Client: One leucine stands out on this target, a MarR family DNA-binding transcriptional regulator from Methanococcoides, because the starting 75-residue minibinder gathers hydrophobic side chains around it.

Target sequence: MDKKKQMVELHLEIDYLKRKMESNLVGQFVEKDDICLNKTANMAIHFIKREGEVMPSNLAKYLEIKKSSATSLIYSLEAEGLVYRNDDPSDRRKTLLGLTEKGLERSEYMLDKMCSVASECMSDLSDEDIDEALNAQKVLIKFHKHMHSHALLILEKIAREKRSDNN

Starting binder: SEREETLENILSGISLLYRYFANGNEERSPEEELRDVIEDVEDALRENGIDDPEDHEFARELLEYFFEKFRDYFQ

Backbone model:
């Protein structure tokens, strides 16, 4: 089989398996009435923790939601005491979001919960199997970063061709 | 770079437009959605210090181009 076709087929299979796993996890959280049910809020907290302080537009882009939706989410997170704002009075474009101590604790709880589920799922795997999976994940991240960079180049090419067609 | 940041925000906007058409939405017209997405992208560019009118016009033109492509495709 052509390696490019094989790559596409494996990508589709991985995507399917990930969607199945996500659906199964949501069912477990709903049944247990766990505070981890708000996926978008949890992704926001994760992103802010990973990046430190971020602008609201960075958050909206990461979550793939409209700015108005991100604004509503930020308000909710502030009301819960999970997120703070650091405003620059000289430049409102430099409003930065960060996690409070409570927000950091929420992030750690979420991570611990996810690790607990993962540990149960991997309980019958050897250390070698787990190491192999870890290395595969690192390779996938590197590959997808490469693919994303080339998607930006393709977008630029389309834009250039559009300008050429108009002239 | 500013060029990379501009393209990243345009791509994000394109994704929002695609999902609007793919999922269907009876509450908003396509034109209303386009205006919202353009505004969101332009706001993101300003927040990142990208204020050159040529960059903003580039972003708007590309978003409009993909809007028309998606509208034609999903008809």
């Amino acid at each position: 089989m052509d390696k490019k076709k094989q790559m596409v087929e494996l990508h589709l299979e991985i995507d399917y398996l990930k969607r199945k796993m996500e659906s199964n996890l949501v069912g477990q959280f709903v049944e247990k009435d766990d505070i981890c049910l708000n996926k978008t809020a949890n992704m926001a907290i994760h992103f802010i923790k990973r990046e430190g302080e971020v602008m609201p537009s960075n958050l909206a882009k990461y979550l793939e939601i409209k700015k108005s939706s991100a604004t509503s989410l930020i308000y909710s997170l502030e009301a819960e005491g999970l997120v703070y704002r650091n405003d620059d009075p000289s430049d409102r474009r430099k409003t930065l979001l960060g996690l409070t101590e409570k927000g950091l604790e929420r992030s750690e709880y979420m991570l611990d919960k996810m690790c607990s589920v993962a540990s149960e799922c991997m309980s019958d795997l050897s250390d070698e199997d787990i190491d192999e999976a870890l290395n595969a994940q690192k390779v996938l991240i590197k590959f997808h970063k490469h693919m994303h960079s080339h998607a930006l180049l393709i977008l630029e090419k389309i834009a250039r061709e559009k300008r050429s067609d108009n002239n | 770079s500013e060029r990379e940041e501009t393209l990243e925000n345009i791509l994000s906007g394109i994704s929002l437009l695609y999902r609007y058409f793919a999922n269907g939405n009876e509450e908003r017209s396509p034109e209303e959605e386009l205006r919202d997405v353009i505004e969101d992208v332009e706001d993101a560019l300003r927040e990142n210090g990208i204020d050159d009118p040529e960059d903003h016009e580039f972003a708007r033109e590309l978003l409009e181009y993909f809007f028309e492509k998606f509208r034609d495709y999903f008809q």

Consultant: That is the target's Leu155, met by the binder's first and third helices. The binder's second helix faces a polar stretch that includes target Ser57 and Lys67. All structures here are computed, and every effect comes from comparing predicted interfaces rather than from measurement.

Client: What happens if the binder takes leucine 11 to proline, alanine 44 to isoleucine, glutamate 47 to valine and leucine 62 to lysine?

Consultant: The mutant is predicted to be severely damaging, with no reliable placement on the target. Valine cannot make Glu47's hydrogen bonds to target Ser57, lysine puts a charge where Leu62 meets target Leu155 and Ala159, and proline may disrupt the first helix. Any of these could contribute.

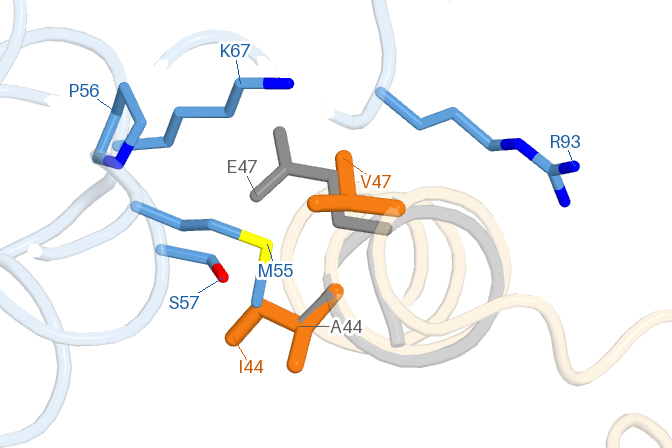
Glutamate 47 to valine and alanine 44 to isoleucine, overlaid on the starting pose near target Met55, Ser57 and Lys67, with old side chains gray, new ones orange and target residues blue. These views use one predicted model apiece and draw its polar contacts as dashes; the discussion ignores those that don't recur across predictions.

Client: And serine 29 to threonine?

Consultant: It is predicted to be harmless, with no real gain. Neither side chain keeps contact with the target from this loop. Binder Glu47 loses its hydrogen bond to the target's Ser57 backbone, at no evident cost. The starting design stays.

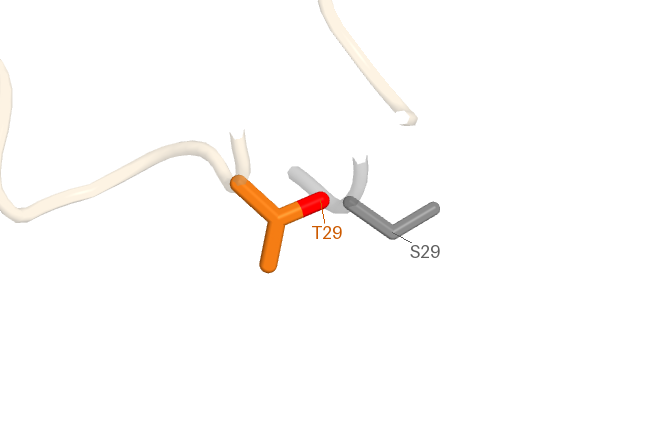
Serine 29 to threonine, with no target residue near enough to draw.

Client: What about asparagine 9 to phenylalanine, in the first helix?

Consultant: This change is predicted to be helpful. Asparagine only grazes target Lys61, whereas the ring lies against both Lys61 and Ser57, probably benefiting from the lysine's nonpolar stem. Binder Glu5 loses its salt bridge to Lys61, but Glu47 gains contact with target Met55 and Asn48 hydrogen-bonds to Ser57. This becomes the best design so far.

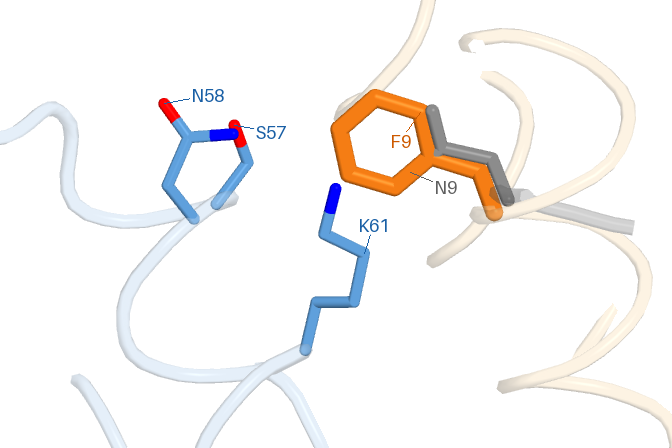
Asparagine 9 to phenylalanine beside target Ser57, Asn58 and Lys61.

Client: On that design, how do arginine 28 to proline, asparagine 48 to histidine, aspartate 55 to leucine and lysine 69 to glutamate fare?

Consultant: Together they are predicted to be advantageous, and all are carried forward. His48 keeps the asparagine's contacts with target Met55 and Ser57 and adds a hydrogen bond to Asn58. Pro28 removes a positive charge near target Lys66, plausibly easing repulsion. Binder positions 55 and 69 stay clear of the target. The credit cannot be divided.

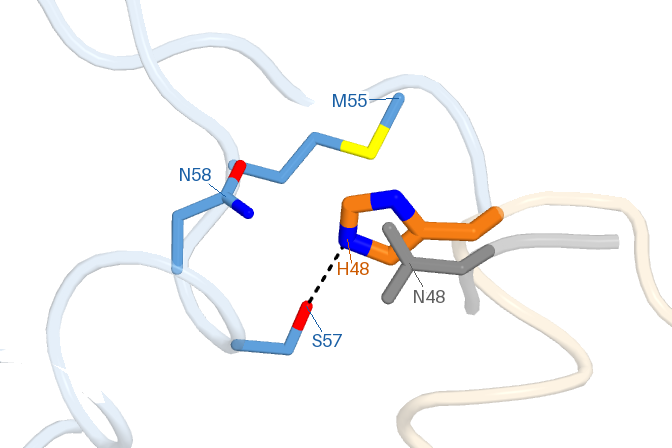
Asparagine 48 to histidine near target Met55, Ser57 and Asn58.

Client: Suppose we make arginine 19 to asparagine, histidine 48 to asparagine and phenylalanine 58 to methionine?

Consultant: That is predicted to be tolerated, about level with the best design so far, and is not kept. Asn19 gives up the salt bridge and backbone hydrogen bond to target Glu64, and Asn48 holds only target Ser57. Met58 rests on target Ala159 as phenylalanine does, while binder Leu62 gains target Ile158. Gains and losses may offset each other.

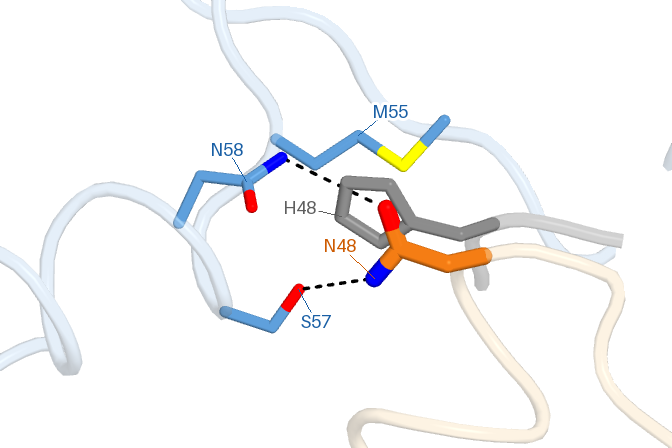
Histidine 48 to asparagine near target Met55, Ser57 and Asn58.

Client: How about glutamate 4 to lysine, alanine 44 to aspartate, phenylalanine 58 to glutamate and aspartate 72 to glutamate?

Consultant: The combination is predicted to be very harmful. This is despite new salt bridges from Asp44 to target Lys67 and from Glu58 to target Arg163. Position 58 no longer covers target Ala159, and binder Leu7 and Glu8 lose packing against target Leu152 and His148, although Lys4 now reaches Leu152. Glu72 touches nothing. My inference is that the new charge pairs cannot repay the lost packing.

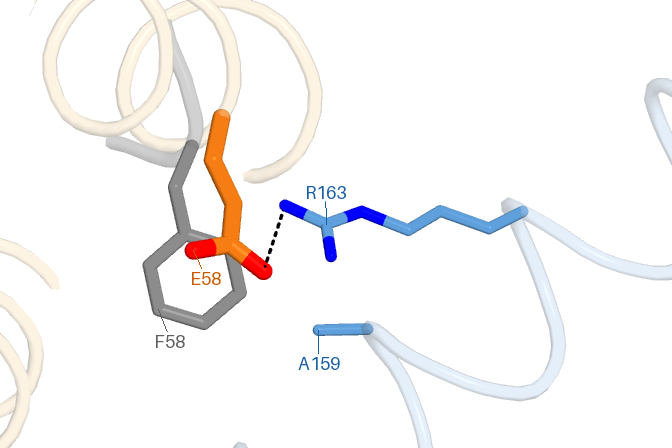
Phenylalanine 58 to glutamate beside target Ala159 and Arg163.

Client: What does glutamate 61 to glutamine do?

Consultant: It is predicted to be harmless, bringing no advantage, so Glu61 stays. The third helix loses a salt bridge to target Arg163, which suggests that this pairing contributes little.

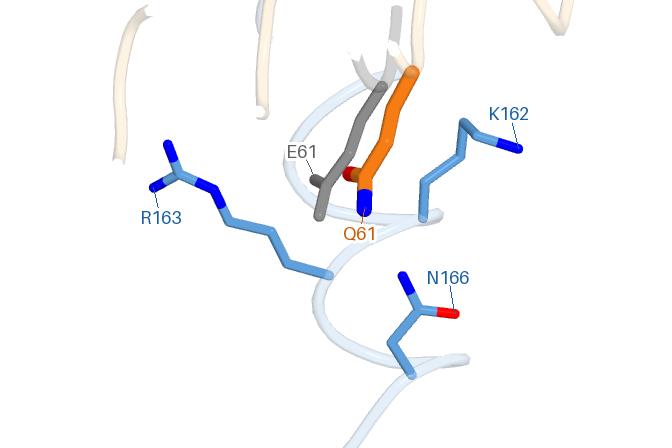
Glutamate 61 to glutamine near target Lys162, Arg163 and Asn166.

Client: And phenylalanine 9 to isoleucine, leucine 16 to isoleucine, glutamate 47 to valine and leucine 62 to lysine?

Consultant: These are predicted to be highly damaging, leaving no trustworthy bound arrangement. They remove the ring on target Lys61 and reshape the side chain against target Ile65 and Lys66. Val47 and Lys62 also appear in the first mutant, which makes them suspects, though neither is tested alone.

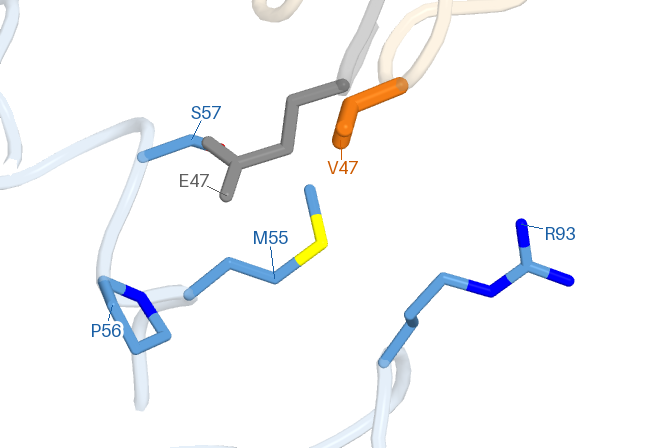
Glutamate 47 to valine near target Met55, Pro56, Ser57 and Arg93.

Client: What about aspartate 40 to tyrosine, in the second helix?

Consultant: By itself it is predicted to be severely harmful. Aspartate hydrogen-bonds to the backbone of target Lys67 and lies against that residue. Tyrosine keeps the touch but loses the bond, and binder Glu8 loses packing on target His148. The spot seems to need a compact hydrogen-bond acceptor, so Asp40 stays.

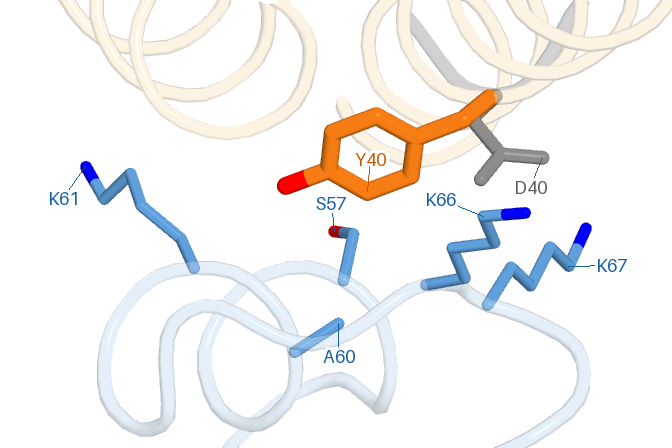
Aspartate 40 to tyrosine near target Lys61, Lys66 and Lys67.

Client: How does the binder respond to serine 15 to arginine, arginine 19 to lysine and phenylalanine 58 to methionine?

Consultant: This mutant is predicted to be helpful and becomes the best design so far. Serine scarcely reaches target Glu64, but the long, positive Arg15 lies along it and forms a salt bridge. Lys19 loses that pairing while keeping the hydrogen bond to Glu64's backbone. Met58 stays on target Ala159, and binder Leu62 again gains target Ile158. Arg15 is a plausible contributor, but no mutant isolates it.

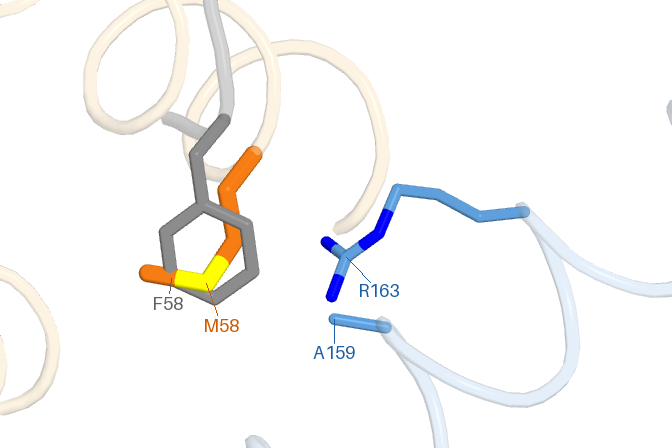
Phenylalanine 58 to methionine beside target Ala159 and Arg163.

Client: From there, what about glutamate 61 to glycine?

Consultant: It is predicted to be tolerated, with essentially no change, and is not adopted. In this design Glu61 only brushes target Lys162 and Arg163, so there is apparently little to lose.

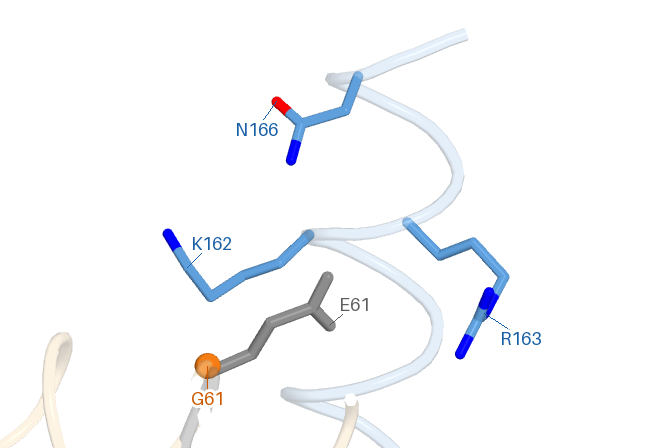
Glutamate 61 to glycine near target Lys162, Arg163 and Asn166.

Client: And arginine 3 to lysine, aspartate 40 to alanine, arginine 46 to lysine and glutamate 47 to aspartate?

Consultant: Heavy damage is predicted for this set. Lys3 preserves the salt bridge to target Glu156, but Ala40 cannot bond to the backbone of target Lys67, and position 46 loses its backbone hydrogen bond to target Arg93. Asp47 still touches target Met55 but no longer bonds to Ser57, presumably because it is shorter. Keeping the charge does not guarantee keeping the geometry.

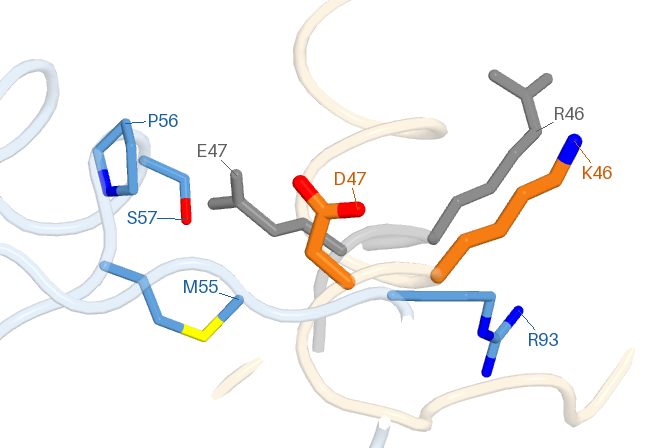
Glutamate 47 to aspartate and arginine 46 to lysine near target Met55, Ser57 and Arg93.

Client: What of glutamate 54 to isoleucine?

Consultant: That is predicted to be harmless and leaves the best design so far in place. Glu54, in the third helix, only skims target Arg163, and isoleucine finds no lasting contact.

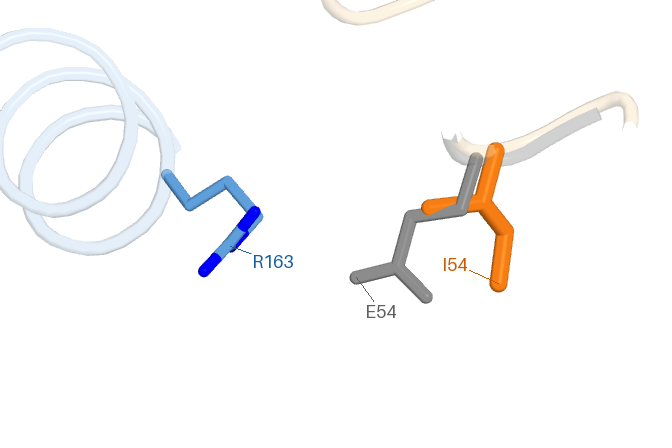
Glutamate 54 to isoleucine near target Arg163.

Client: How about arginine 15 to glutamate, aspartate 40 to glutamate and glutamate 47 to serine?

Consultant: They are predicted to be strongly harmful, and the binder has no dependable position. Glu15 would set a negative charge against target Glu64. Glu40 may be too long for the backbone bond to target Lys67, and Ser47 too short to reach target Ser57. Without a reliable structure, these remain inferences.

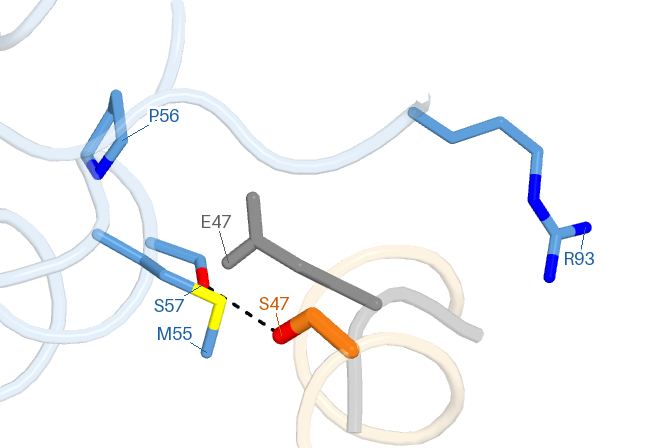
Glutamate 47 to serine near target Met55, Pro56, Ser57 and Arg93.

Client: And arginine 3 to lysine, lysine 19 to aspartate and aspartate 36 to tyrosine?

Consultant: This trio is predicted to be very damaging. Lys3 still pairs with target Glu156, but Asp19 loses the bond to the backbone of target Glu64, and Tyr36 drops the salt bridge to target Lys66. Asparagine at 19 also loses that bond in a tolerated mutant, so the added negative charge or the loss at 36 may matter more.

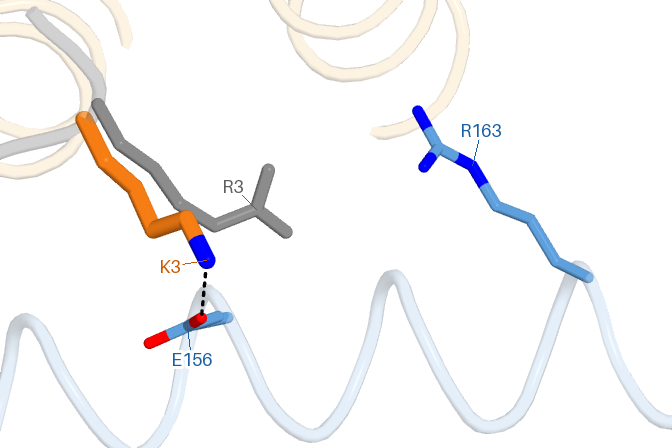
Arginine 3 to lysine beside target Glu156 and Arg163.

Client: What follows from glutamate 8 to tryptophan, serine 12 to threonine and glutamate 47 to lysine?

Consultant: The mutant is predicted to be harmful by a wide margin. Trp8 contacts target Lys61 and His148 but gives up the hydrogen bond to His148 and the packing on Leu152. Thr12 stays on Lys61. Lys47 loses target Met55 and Ser57 and sits near the positive Lys67, where it is probably repelled.

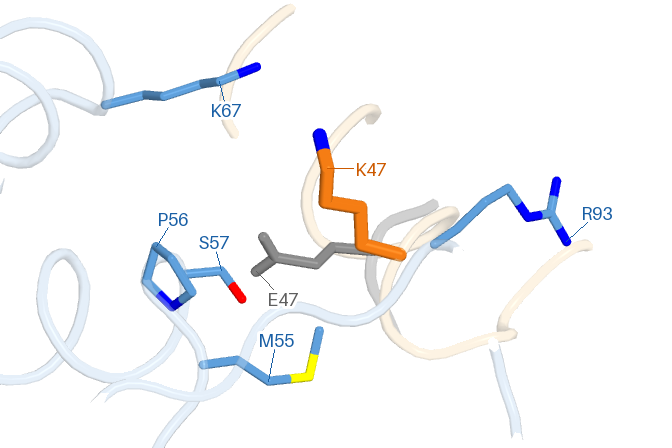
Glutamate 47 to lysine near target Met55, Ser57, Lys67 and Arg93.

Client: And arginine 3 to phenylalanine, aspartate 43 to glutamate and glutamate 47 to lysine?

Consultant: These are predicted to be harmful, though less so than the previous mutant. Phe3 touches target Glu156 without a salt bridge, and Lys47 again lacks the bonds to target Ser57. Glu43 keeps its salt bridge to target Lys67 and adds packing there, which might soften the loss.

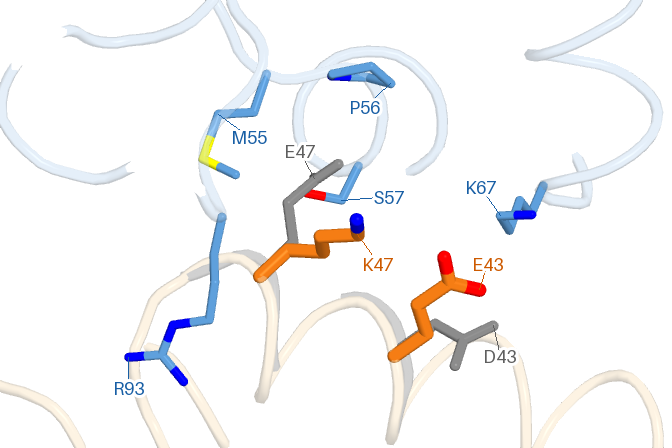
Glutamate 47 to lysine and aspartate 43 to glutamate near target Met55, Ser57 and Lys67.

Client: Which design comes out best overall?

Consultant: The one carrying Phe9, Arg15, Lys19, Pro28, His48, Leu55, Met58 and Glu69. It is predicted to be far better than the start, with a confidently modelled interface.

Final binder: SEREETLEFILSGIRLLYKYFANGNEEPSPEEELRDVIEDVEDALREHGIDDPELHEMARELLEYFFEEFRDYFQ

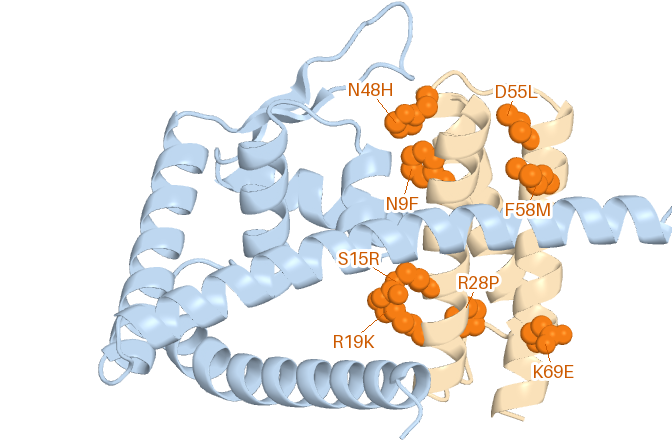
The final complex, with the target pale blue, the binder pale orange and the side chains that differ from the start as orange spheres.

Client: So what does this target want from a binder?

Consultant: The predictions favor a hydrophobic surface over target Leu152, Leu155, Ile158 and Ala159, supplied by binder Leu7, Leu11, Ile14, Met58, Leu62 and Phe66. They also favor a ring at binder position 9, against target Ser57 and Lys61.

On the polar side, they favor binder Asp40 for the backbone of target Lys67, and Glu47 for target Ser57. Every mutant replacing either fares worse, although only position 40 is changed alone. The best design also offers positive side chains at 15 and 19 to target Glu64, acidic ones at 33, 36 and 43 to target Lys66 and Lys67, and His48 to target Met55 and Ser57.

The predictions argue against bulk at binder position 40 and, less certainly because those changes come in groups, against charge at 58 or 62, acids facing target Glu64, and shorter, nonpolar or positive side chains at 47. Binder positions 29, 54 and 61 appear to tolerate change but offer no predicted gain.